Biochemist: Which surface of the target does the binder cover?

Structural biologist: It covers a stretch of helix and loop, along with the neighboring strands, on Rpo5, a subunit of archaeal DNA-directed RNA polymerase. All structures here are computed, and each verdict on binding is a prediction from a modeled interface, not a measurement.

Biochemist: The target sequence is: MAKTIEKKQLDILQHKLVPNHVILSDKEKKDFLEKLKITPDQLPKIINTDPVAMYIDAKPGQIVKIIRKSHTAKEAVAYRLVVESNE

The starting design, a 92-residue helical minibinder, is: DELEEILEEILEIMSKSSPDEFMSYFDEFSSLISFLDDKEEAISLLKSAIKIVKKYSKYFGESKTVTFEVDLIQLFLNFDVDVEEARKILKQ

The predicted pose of the binder on its target:
Amino acid sequence: MAKTIEKKQLDILQHKLVPNHVILSDKEKKDFLEKLKITPDQLPKIINTDPVAMYIDAKPGQIVKIIRKSHTAKEAVAYRLVVESNE
Amino acid sequence: DELEEILEEILEIMSKSSPDEFMSYFDEFSSLISFLDDKEEAISLLKSAIKIVKKYSKYFGESKTVTFEVDLIQLFLNFDVDVEEARKILKQ
Repeated sequence: MAKTIEKKQLDILQHKLVPNHVILSDKEKKDFLEKLKITPDQLPKIINTDPVAMYIDAKPGQIVKIIRKSHTAKEAVAYRLVVESNE
Repeated sequence: DELEEILEEILEIMSKSSPDEFMSYFDEFSSLISFLDDKEEAISLLKSAIKIVKKYSKYFGESKTVTFEVDLIQLFLNFDVDVEEARKILKQ
């Protein structure tokens, strides 16, 4: 079933959200996990076959920082664990 | 504002969705909420999202529920609510 969000609203979202994906270094990964007091498996996931994950050559076990910027210059950051597509 | 109304609609749909559909709507909500300007509005919407996640936790088991909660913690961080305070809000 189509979502209740109108096509016009979806077009606005696609136009305004151009996310950048950055792979964390091993040190950045360790520091991030310690800050949140979590294990990697507790993070939301991105599959390794995601087109952007493939473009940046992200491997299972790495953490990707996703940076989205709005037209108003507000920045939103989300982290995801790269996993195999069968997970 | 337009973004707040969109987020409220997503939450309403999410709260009535099947467990399978829930994940897609949660992903949409989480991708957009950090763009709200008003911190108090964002925290109010996040608290509503917590209630919905708790309602659906019985369908997902502990592991997946923790993953949703970690995603919520990250969203609080985008609004300068530190990890410890965010976890406190989650425990209500």

How do they meet?

Structural biologist: The binder's fourth helix supplies most contacts. Val66, Thr67, Val70 and Asp71 cover the target's Ile38 and Gln42 through Pro44, while Thr67, Gln74 and Asn78 hydrogen-bond to target backbone. On the second helix, Ser34 and Phe35 lie against the target's strands, and on the fifth, Val83 and Arg87 meet the target's Leu36. Each candidate changes the binder and is compared with the reference, the best design so far.

Biochemist: What happens with phenylalanine 35 to alanine and threonine 67 to phenylalanine?

Structural biologist: The pair is predicted to weaken binding greatly, and no reliable pose emerges. In the reference, Phe35 rests on the target's Arg68, Ser70 and Ala76, and Thr67 hydrogen-bonds to the target's Gln42 backbone. Alanine may leave a gap, while the new ring has no hydroxyl and may crowd its site. Either could be responsible.

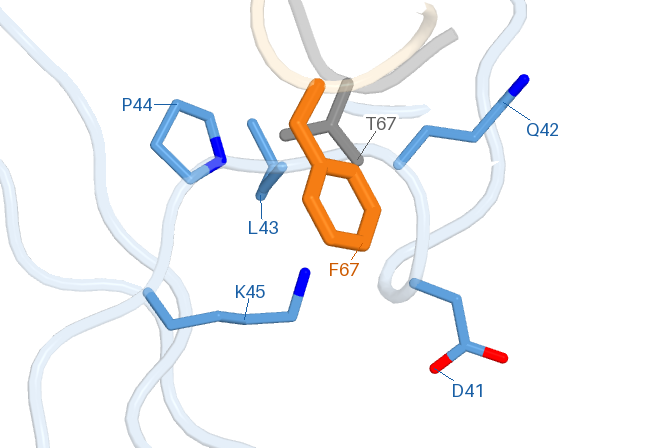
Threonine 67 to phenylalanine near target Gln42, Leu43 and Pro44, with the old side chain gray, the new one orange and target residues blue. Here and below, any dashes link polar atoms that lie close in one sampled model; only those that persist from model to model count as bonds in the text.

Biochemist: And glutamate 28 to alanine, glutamine 74 to methionine and phenylalanine 79 to tyrosine?

Structural biologist: Predicted affinity falls sharply, and the binder cannot be placed with confidence. Methionine cannot reproduce Gln74's hydrogen bond to the backbone of target Tyr79. Glu28 has no stable target contact and Phe79 only grazes the target's Lys74, but the three effects cannot be separated.

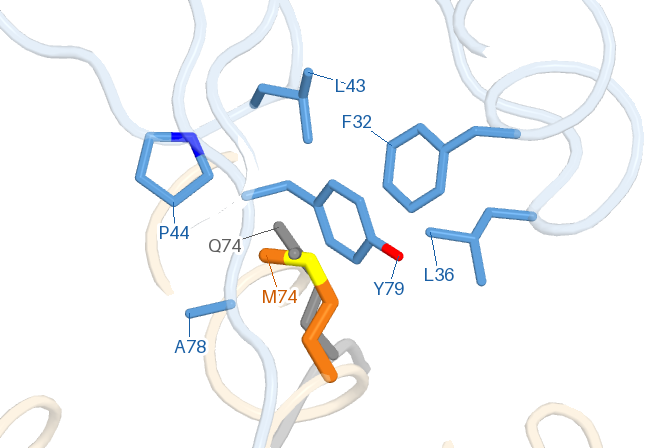
Glutamine 74 to methionine among target Phe32, Leu36, Leu43, Pro44 and Tyr79.

Biochemist: What about valine 66 to threonine, threonine 67 to isoleucine and glutamine 74 to methionine?

Structural biologist: These are predicted to diminish binding. Thr66 still touches the target's Gln42, Ile67 covers its Gln42 through Pro44, and Met74 reaches its Leu36, Leu43, Pro44 and Tyr79. However, the hydrogen bonds from positions 67 and 74 disappear, and the binder's Val70 leaves Gln42 and Leu43. The added packing apparently fails to repay those losses.

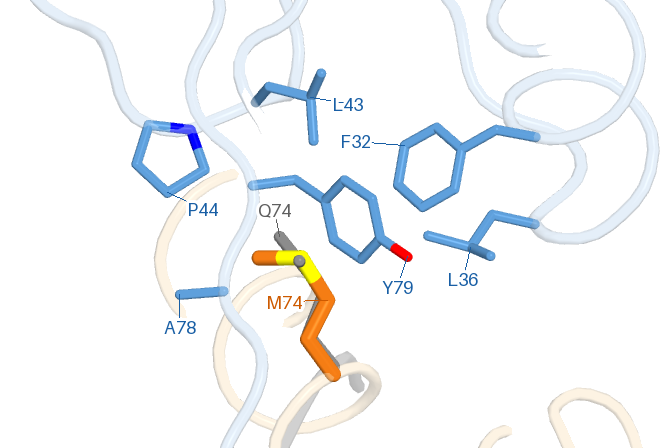
Glutamine 74 to methionine beside target Leu36, Leu43, Pro44 and Tyr79.

Biochemist: Suppose we take isoleucine 6 to phenylalanine, isoleucine 13 to alanine and glutamate 28 to methionine.

Structural biologist: That is predicted to destabilize the complex. Position 6 loses its contact with the target's Gln9, while positions 13 and 28 make no lasting target contact before or after. Farther away, the binder's Thr67 trades its hydrogen bond and target Pro44 for packing against Gln42 and Leu43, suggesting a shift in seating.

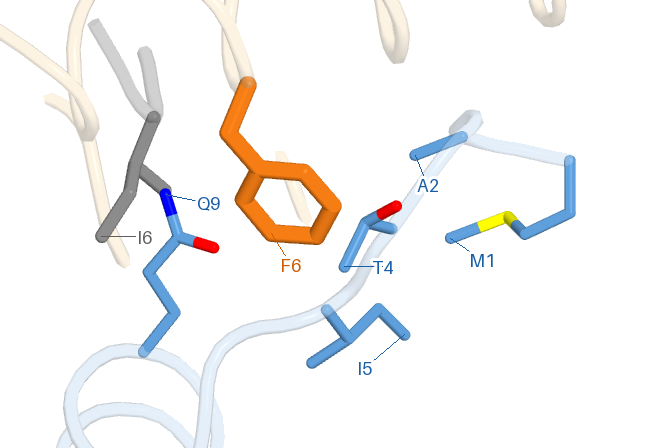
Isoleucine 6 to phenylalanine near target Thr4, Ile5 and Gln9.

Biochemist: How does glutamate 9 to serine fare?

Structural biologist: Predicted affinity is essentially unchanged, so the reference stays. This first-helix glutamate only brushes the target's Ile5, and serine makes no regular contact, so there seems little to lose.

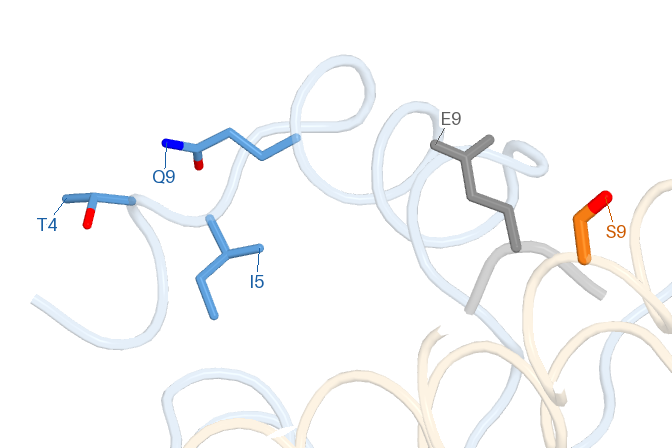
Glutamate 9 to serine near target Thr4, Ile5 and Gln9.

Biochemist: And isoleucine 13 to tyrosine, leucine 36 to valine and arginine 87 to phenylalanine?

Structural biologist: They are predicted to diminish binding severely, leaving no trustworthy pose. The binder's Ile13 is off the interface, and its loop residue Leu36 just skims target Lys74. Arg87, though, hydrogen-bonds to the backbone of the target's Leu36, which a phenyl ring cannot do. That is a plausible cause, but it is not isolated.

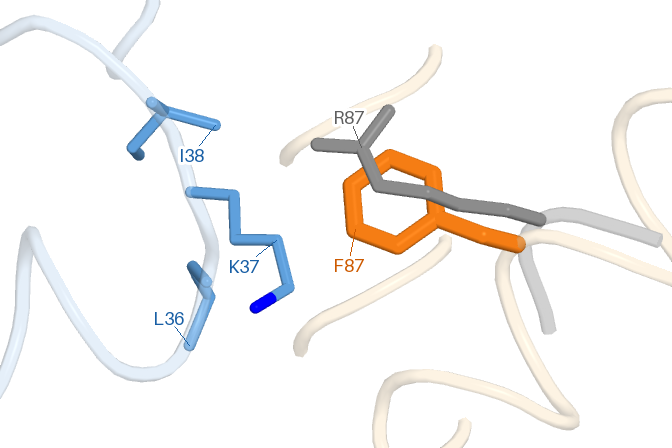
Arginine 87 to phenylalanine beside target Leu36, Lys37 and Ile38.

Biochemist: What does glutamate 28 to alanine do alone?

Structural biologist: It is predicted to weaken binding. Unlike the glutamate, Ala28 touches the target, at Leu10 and Gln14, and the binder's Ile10 and Tyr25 also meet that leucine. Yet Thr67 again loses its hydrogen bond and target Pro44, picking up Leu43. Glu28 may help indirectly, perhaps by supporting the second helix or the binder's orientation.

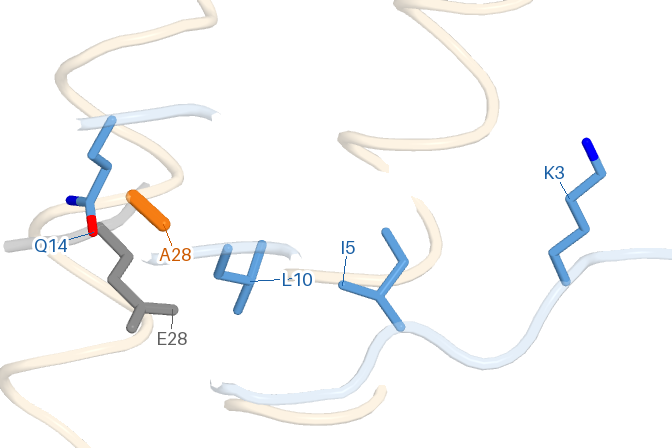
Glutamate 28 to alanine near target Leu10 and Gln14.

Biochemist: What of tyrosine 25 to aspartate, valine 70 to serine and glutamine 74 to asparagine?

Structural biologist: Predicted affinity falls steeply, with no dependable pose. In the reference, Val70 packs against the target's Ile38, Gln42 and Leu43, a largely nonpolar spot that probably suits serine poorly. Asparagine may be too short for Gln74's hydrogen bond. Tyr25 has no steady target contact, though replacing it could disturb the binder's fold.

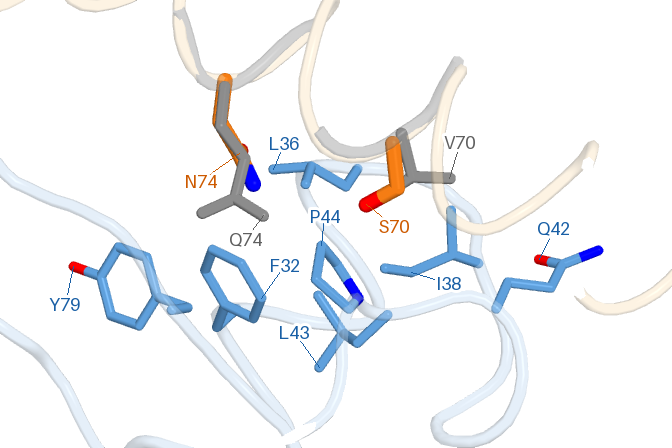
Glutamine 74 to asparagine and valine 70 to serine, laid onto the reference pose, near target Ile38, Gln42, Leu43 and Tyr79.

Biochemist: Then asparagine 78 to valine with arginine 87 to glutamate?

Structural biologist: The combination is predicted to destabilize the complex badly, and its placement is uncertain. Asn78 lies on the target's Ala76 and hydrogen-bonds to its Val77 backbone, while Arg87 bonds to its Leu36 backbone. Valine has no polar group and glutamate cannot donate to a carbonyl, so both links are probably lost.

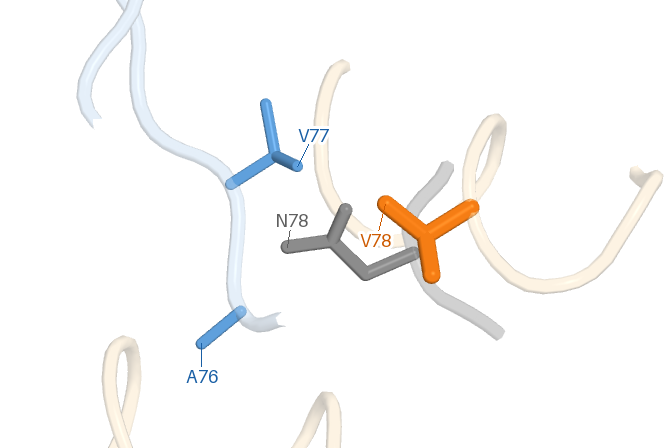
Asparagine 78 to valine beside target Ala76 and Val77.

Biochemist: What about leucine 77 to methionine?

Structural biologist: This change is predicted to strengthen binding, and the candidate becomes the reference. Leu77, on the fourth helix, hardly reaches the target's Leu36, whereas Met77 packs against both Lys35 and Leu36 on that target helix. The longer, flexible side chain seems to close a gap without burying a polar group.

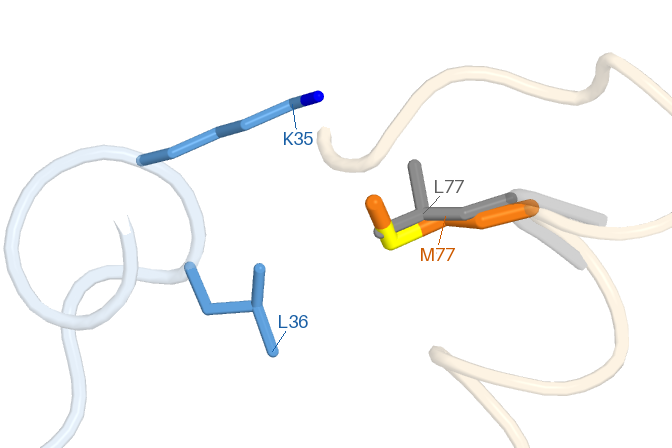
Leucine 77 to methionine beside target Lys35 and Leu36.

Biochemist: With Met77 in place, what follows from glutamate 2 to alanine and glutamate 28 to alanine?

Structural biologist: Predicted affinity falls a long way. Neither position holds a target contact before or after. The binder's Thr67 moves from target Pro44 toward Gln42 and Leu43, but the contacts do not explain so large a loss.

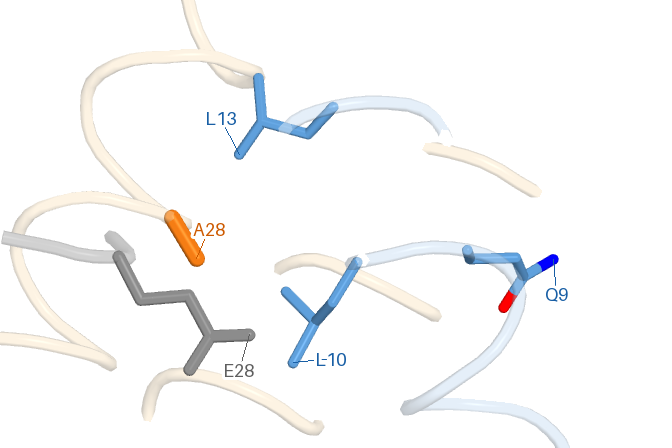
Glutamate 28 to alanine near target Gln9, Leu10 and Leu13.

Biochemist: And glutamate 2 to alanine by itself?

Structural biologist: Predicted binding holds about level, and the reference stands. Position 2 remains off the interface, and the binder's Phe35 merely loses contact with target Lys69. This points to position 28 as the main liability in the previous pair.

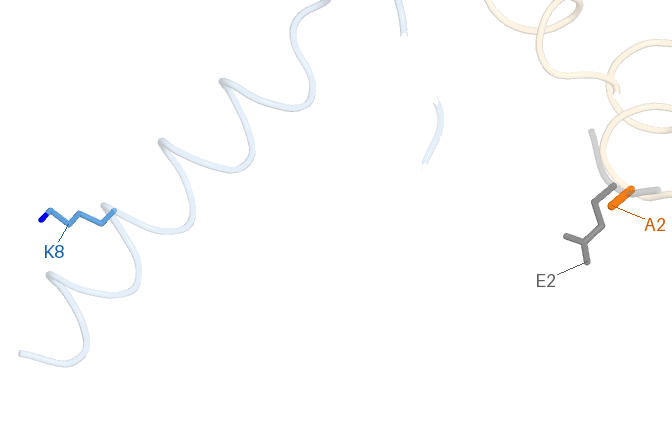
Glutamate 2 to alanine near target Lys8.

Biochemist: How about serine 34 to alanine with phenylalanine 79 to tyrosine?

Structural biologist: Together they are predicted to diminish binding. In this reference, Ser34 packs against target Ala76 and makes a backbone hydrogen bond with target Lys74; Ala34 only grazes them and Arg68. Tyr79 gains packing and a hydrogen bond with that lysine, but the binder's Phe35 loses target Lys69 and Ala76 while picking up Lys16. The second helix may sit less snugly.

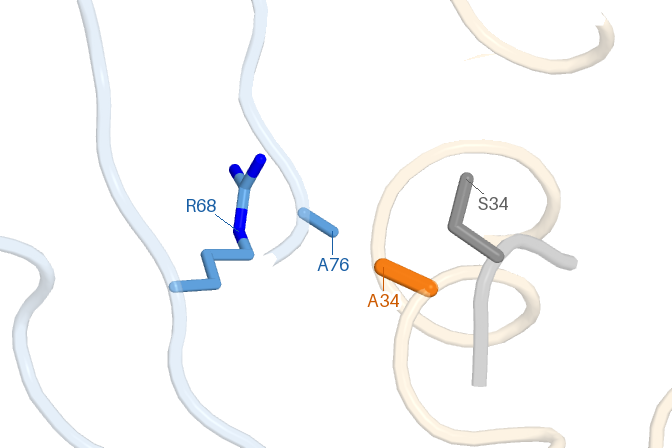
Serine 34 to alanine near target Arg68 and Ala76.

Biochemist: And glutamate 28 to alanine with serine 34 to asparagine?

Structural biologist: That pairing is predicted to weaken binding drastically, with no convincing pose. Asparagine may be too bulky where Ser34 meets the target's Lys74 and Ala76, but Ala28 is already unfavorable alone, so asparagine's share is unclear.

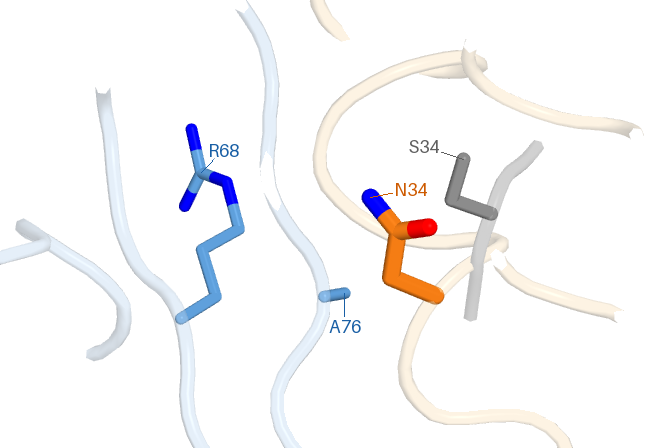
Serine 34 to asparagine near target Arg68 and Ala76.

Biochemist: What comes of leucine 32 to glutamate and aspartate 71 to glutamate?

Structural biologist: Predicted affinity rises, and both changes enter the reference. Leu32, which touches target Leu13 in the starting design, has no steady contact by now, nor does Glu32. Glu71 rests on target Pro44, as aspartate does. Elsewhere, the binder's Ser31 gains a backbone hydrogen bond with target Arg68, and Phe35 reaches target Lys74. The second helix may be better seated, though neither change can be credited alone.

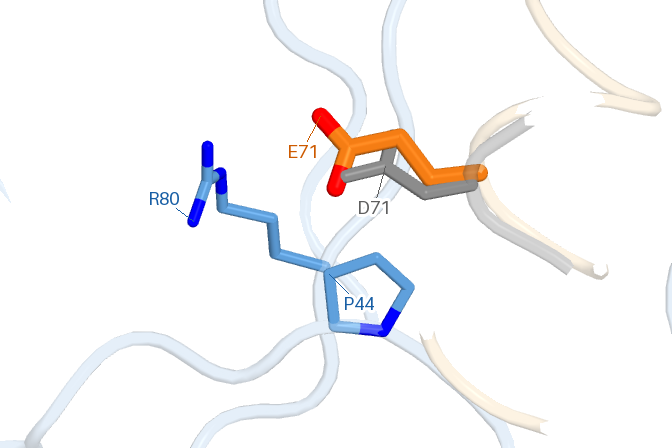
Aspartate 71 to glutamate near target Pro44 and Arg80.

Biochemist: What about isoleucine 33 to valine, serine 34 to alanine and glutamine 74 to methionine?

Structural biologist: The trio is predicted to boost binding and becomes the reference. Position 33 stays off the interface, and Ala34 keeps target Ala76 but not the hydrogen bond with target Lys74. Met74 exchanges glutamine's hydrogen bond for packing across the target's Leu36, Leu43, Pro44 and Tyr79, a hydrophobic patch that should suit methionine. The binder's Val70 loses Leu43, but Glu71 gains a salt bridge with target Arg80, and Met77 regains target Lys35. Ala34 and Met74 also occur in poorer candidates, so their value may depend on their neighbors.

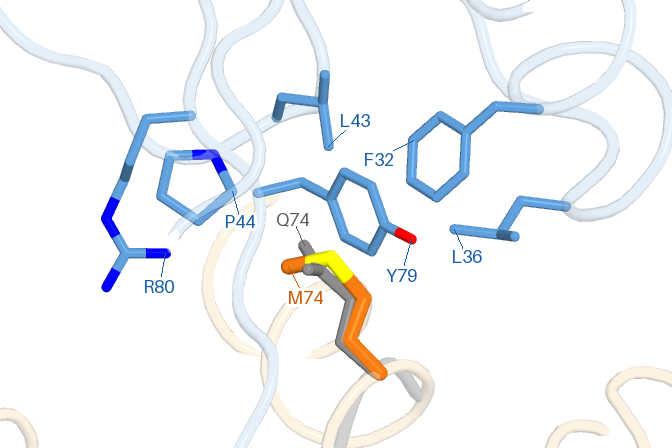
Glutamine 74 to methionine, with the old binder laid onto the new pose, among target Leu36, Leu43, Pro44, Tyr79 and Arg80.

Biochemist: And methionine 77 to serine with phenylalanine 79 to aspartate?

Structural biologist: They are predicted to destabilize the complex profoundly, and no pose is credible. Met77 covers the target's Lys35 and Leu36, and Phe79 now packs against its Lys74. Small polar replacements probably forfeit that coverage, and an opposite charge near the lysine does not rescue the pair.

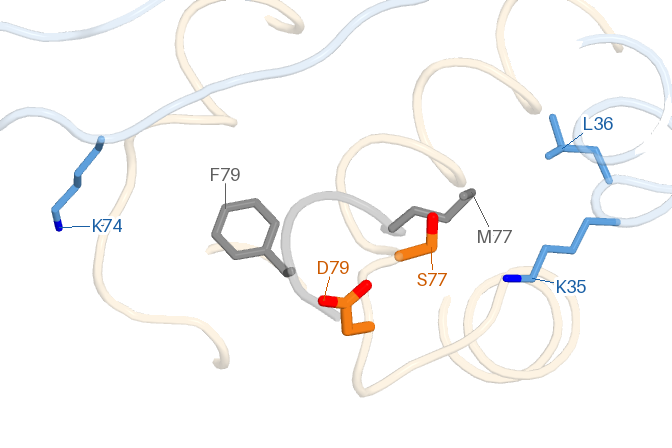
Methionine 77 to serine and phenylalanine 79 to aspartate near target Lys35, Leu36 and Lys74.

Biochemist: How do phenylalanine 35 to leucine and threonine 67 to isoleucine compare?

Structural biologist: Predicted affinity is much the same, so neither is kept. Leu35 retains the target's Arg68, Ser70 and Ala76, losing Lys69. Ile67 packs against target Gln42 and Pro44 without threonine's hydrogen bond. The binder's Ala34 swaps target Ala76 for a backbone hydrogen bond with Lys74, and its Asp37 bonds to target Thr72. Gains and losses appear to balance.

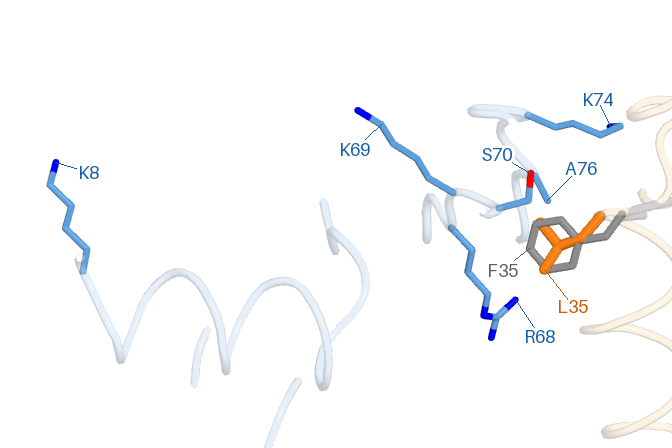
Phenylalanine 35 to leucine near target Arg68, Lys69, Ser70 and Ala76.

Biochemist: And phenylalanine 35 to leucine, lysine 58 to proline and threonine 67 to isoleucine?

Structural biologist: Predicted binding again matches the reference, which stays. Leu35, Ile67 and Ala34 behave as in the previous candidate, though the Asp37 bond is absent. Position 58, on the third helix, makes no steady target contact with either side chain. Proline often disrupts helices, but it seems tolerated here.

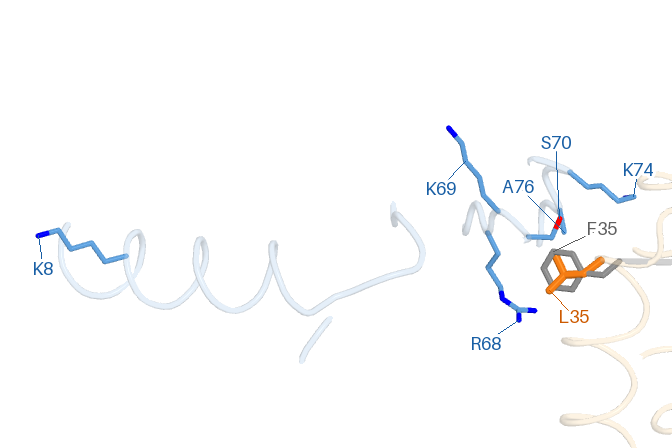
Phenylalanine 35 to leucine beside target Arg68, Ser70, Lys74 and Ala76.

Biochemist: Which design is best overall?

Structural biologist: The one carrying Glu32, Val33, Ala34, Glu71, Met74 and Met77. Its predicted affinity is far above the start's, and its interface is modeled confidently.

Its sequence is: DELEEILEEILEIMSKSSPDEFMSYFDEFSSEVAFLDDKEEAISLLKSAIKIVKKYSKYFGESKTVTFEVELIMLFMNFDVDVEEARKILKQ

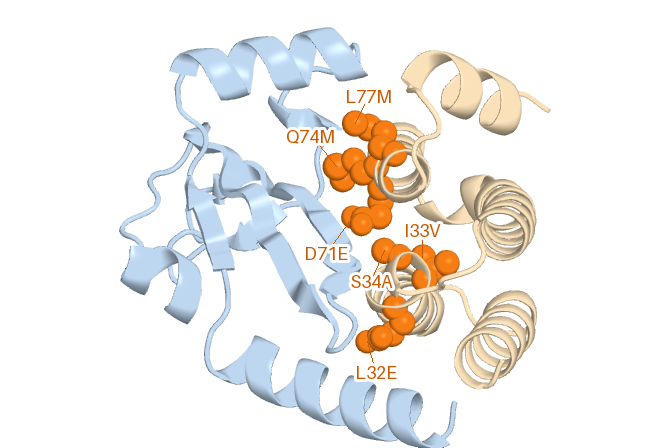
The whole final complex, with the target pale blue, the binder pale orange and side chains that differ from the start as orange spheres.

Biochemist: So what does this target want from a binder?

Structural biologist: The predictions favor nonpolar coverage of the target's Leu36, Ile38, Leu43, Pro44 and Tyr79 by the fourth helix. Methionine at binder position 77 has the clearest support, alongside Val70 and, with suitable neighbors, Met74. Around that patch, the best model uses Glu71 to pair with target Arg80, and Thr67, Asn78 and Arg87 to hydrogen-bond to target backbone. Against the target's strands, the predictions favor a small residue at binder position 34, a sizable hydrophobic one at 35 and phenylalanine at 79. Leu35 with Ile67 is an even trade.

They disfavor replacing the binder's Glu28, despite its lack of steady contact. They also disfavor combinations that put small polar residues at binder positions 70, 77 or 79, pair alanine at 35 with a ring at 67, or remove the hydrogen-bond donors at 78 and 87, although those effects are not isolated. Added contacts do not guarantee stronger predicted binding when existing ones slip.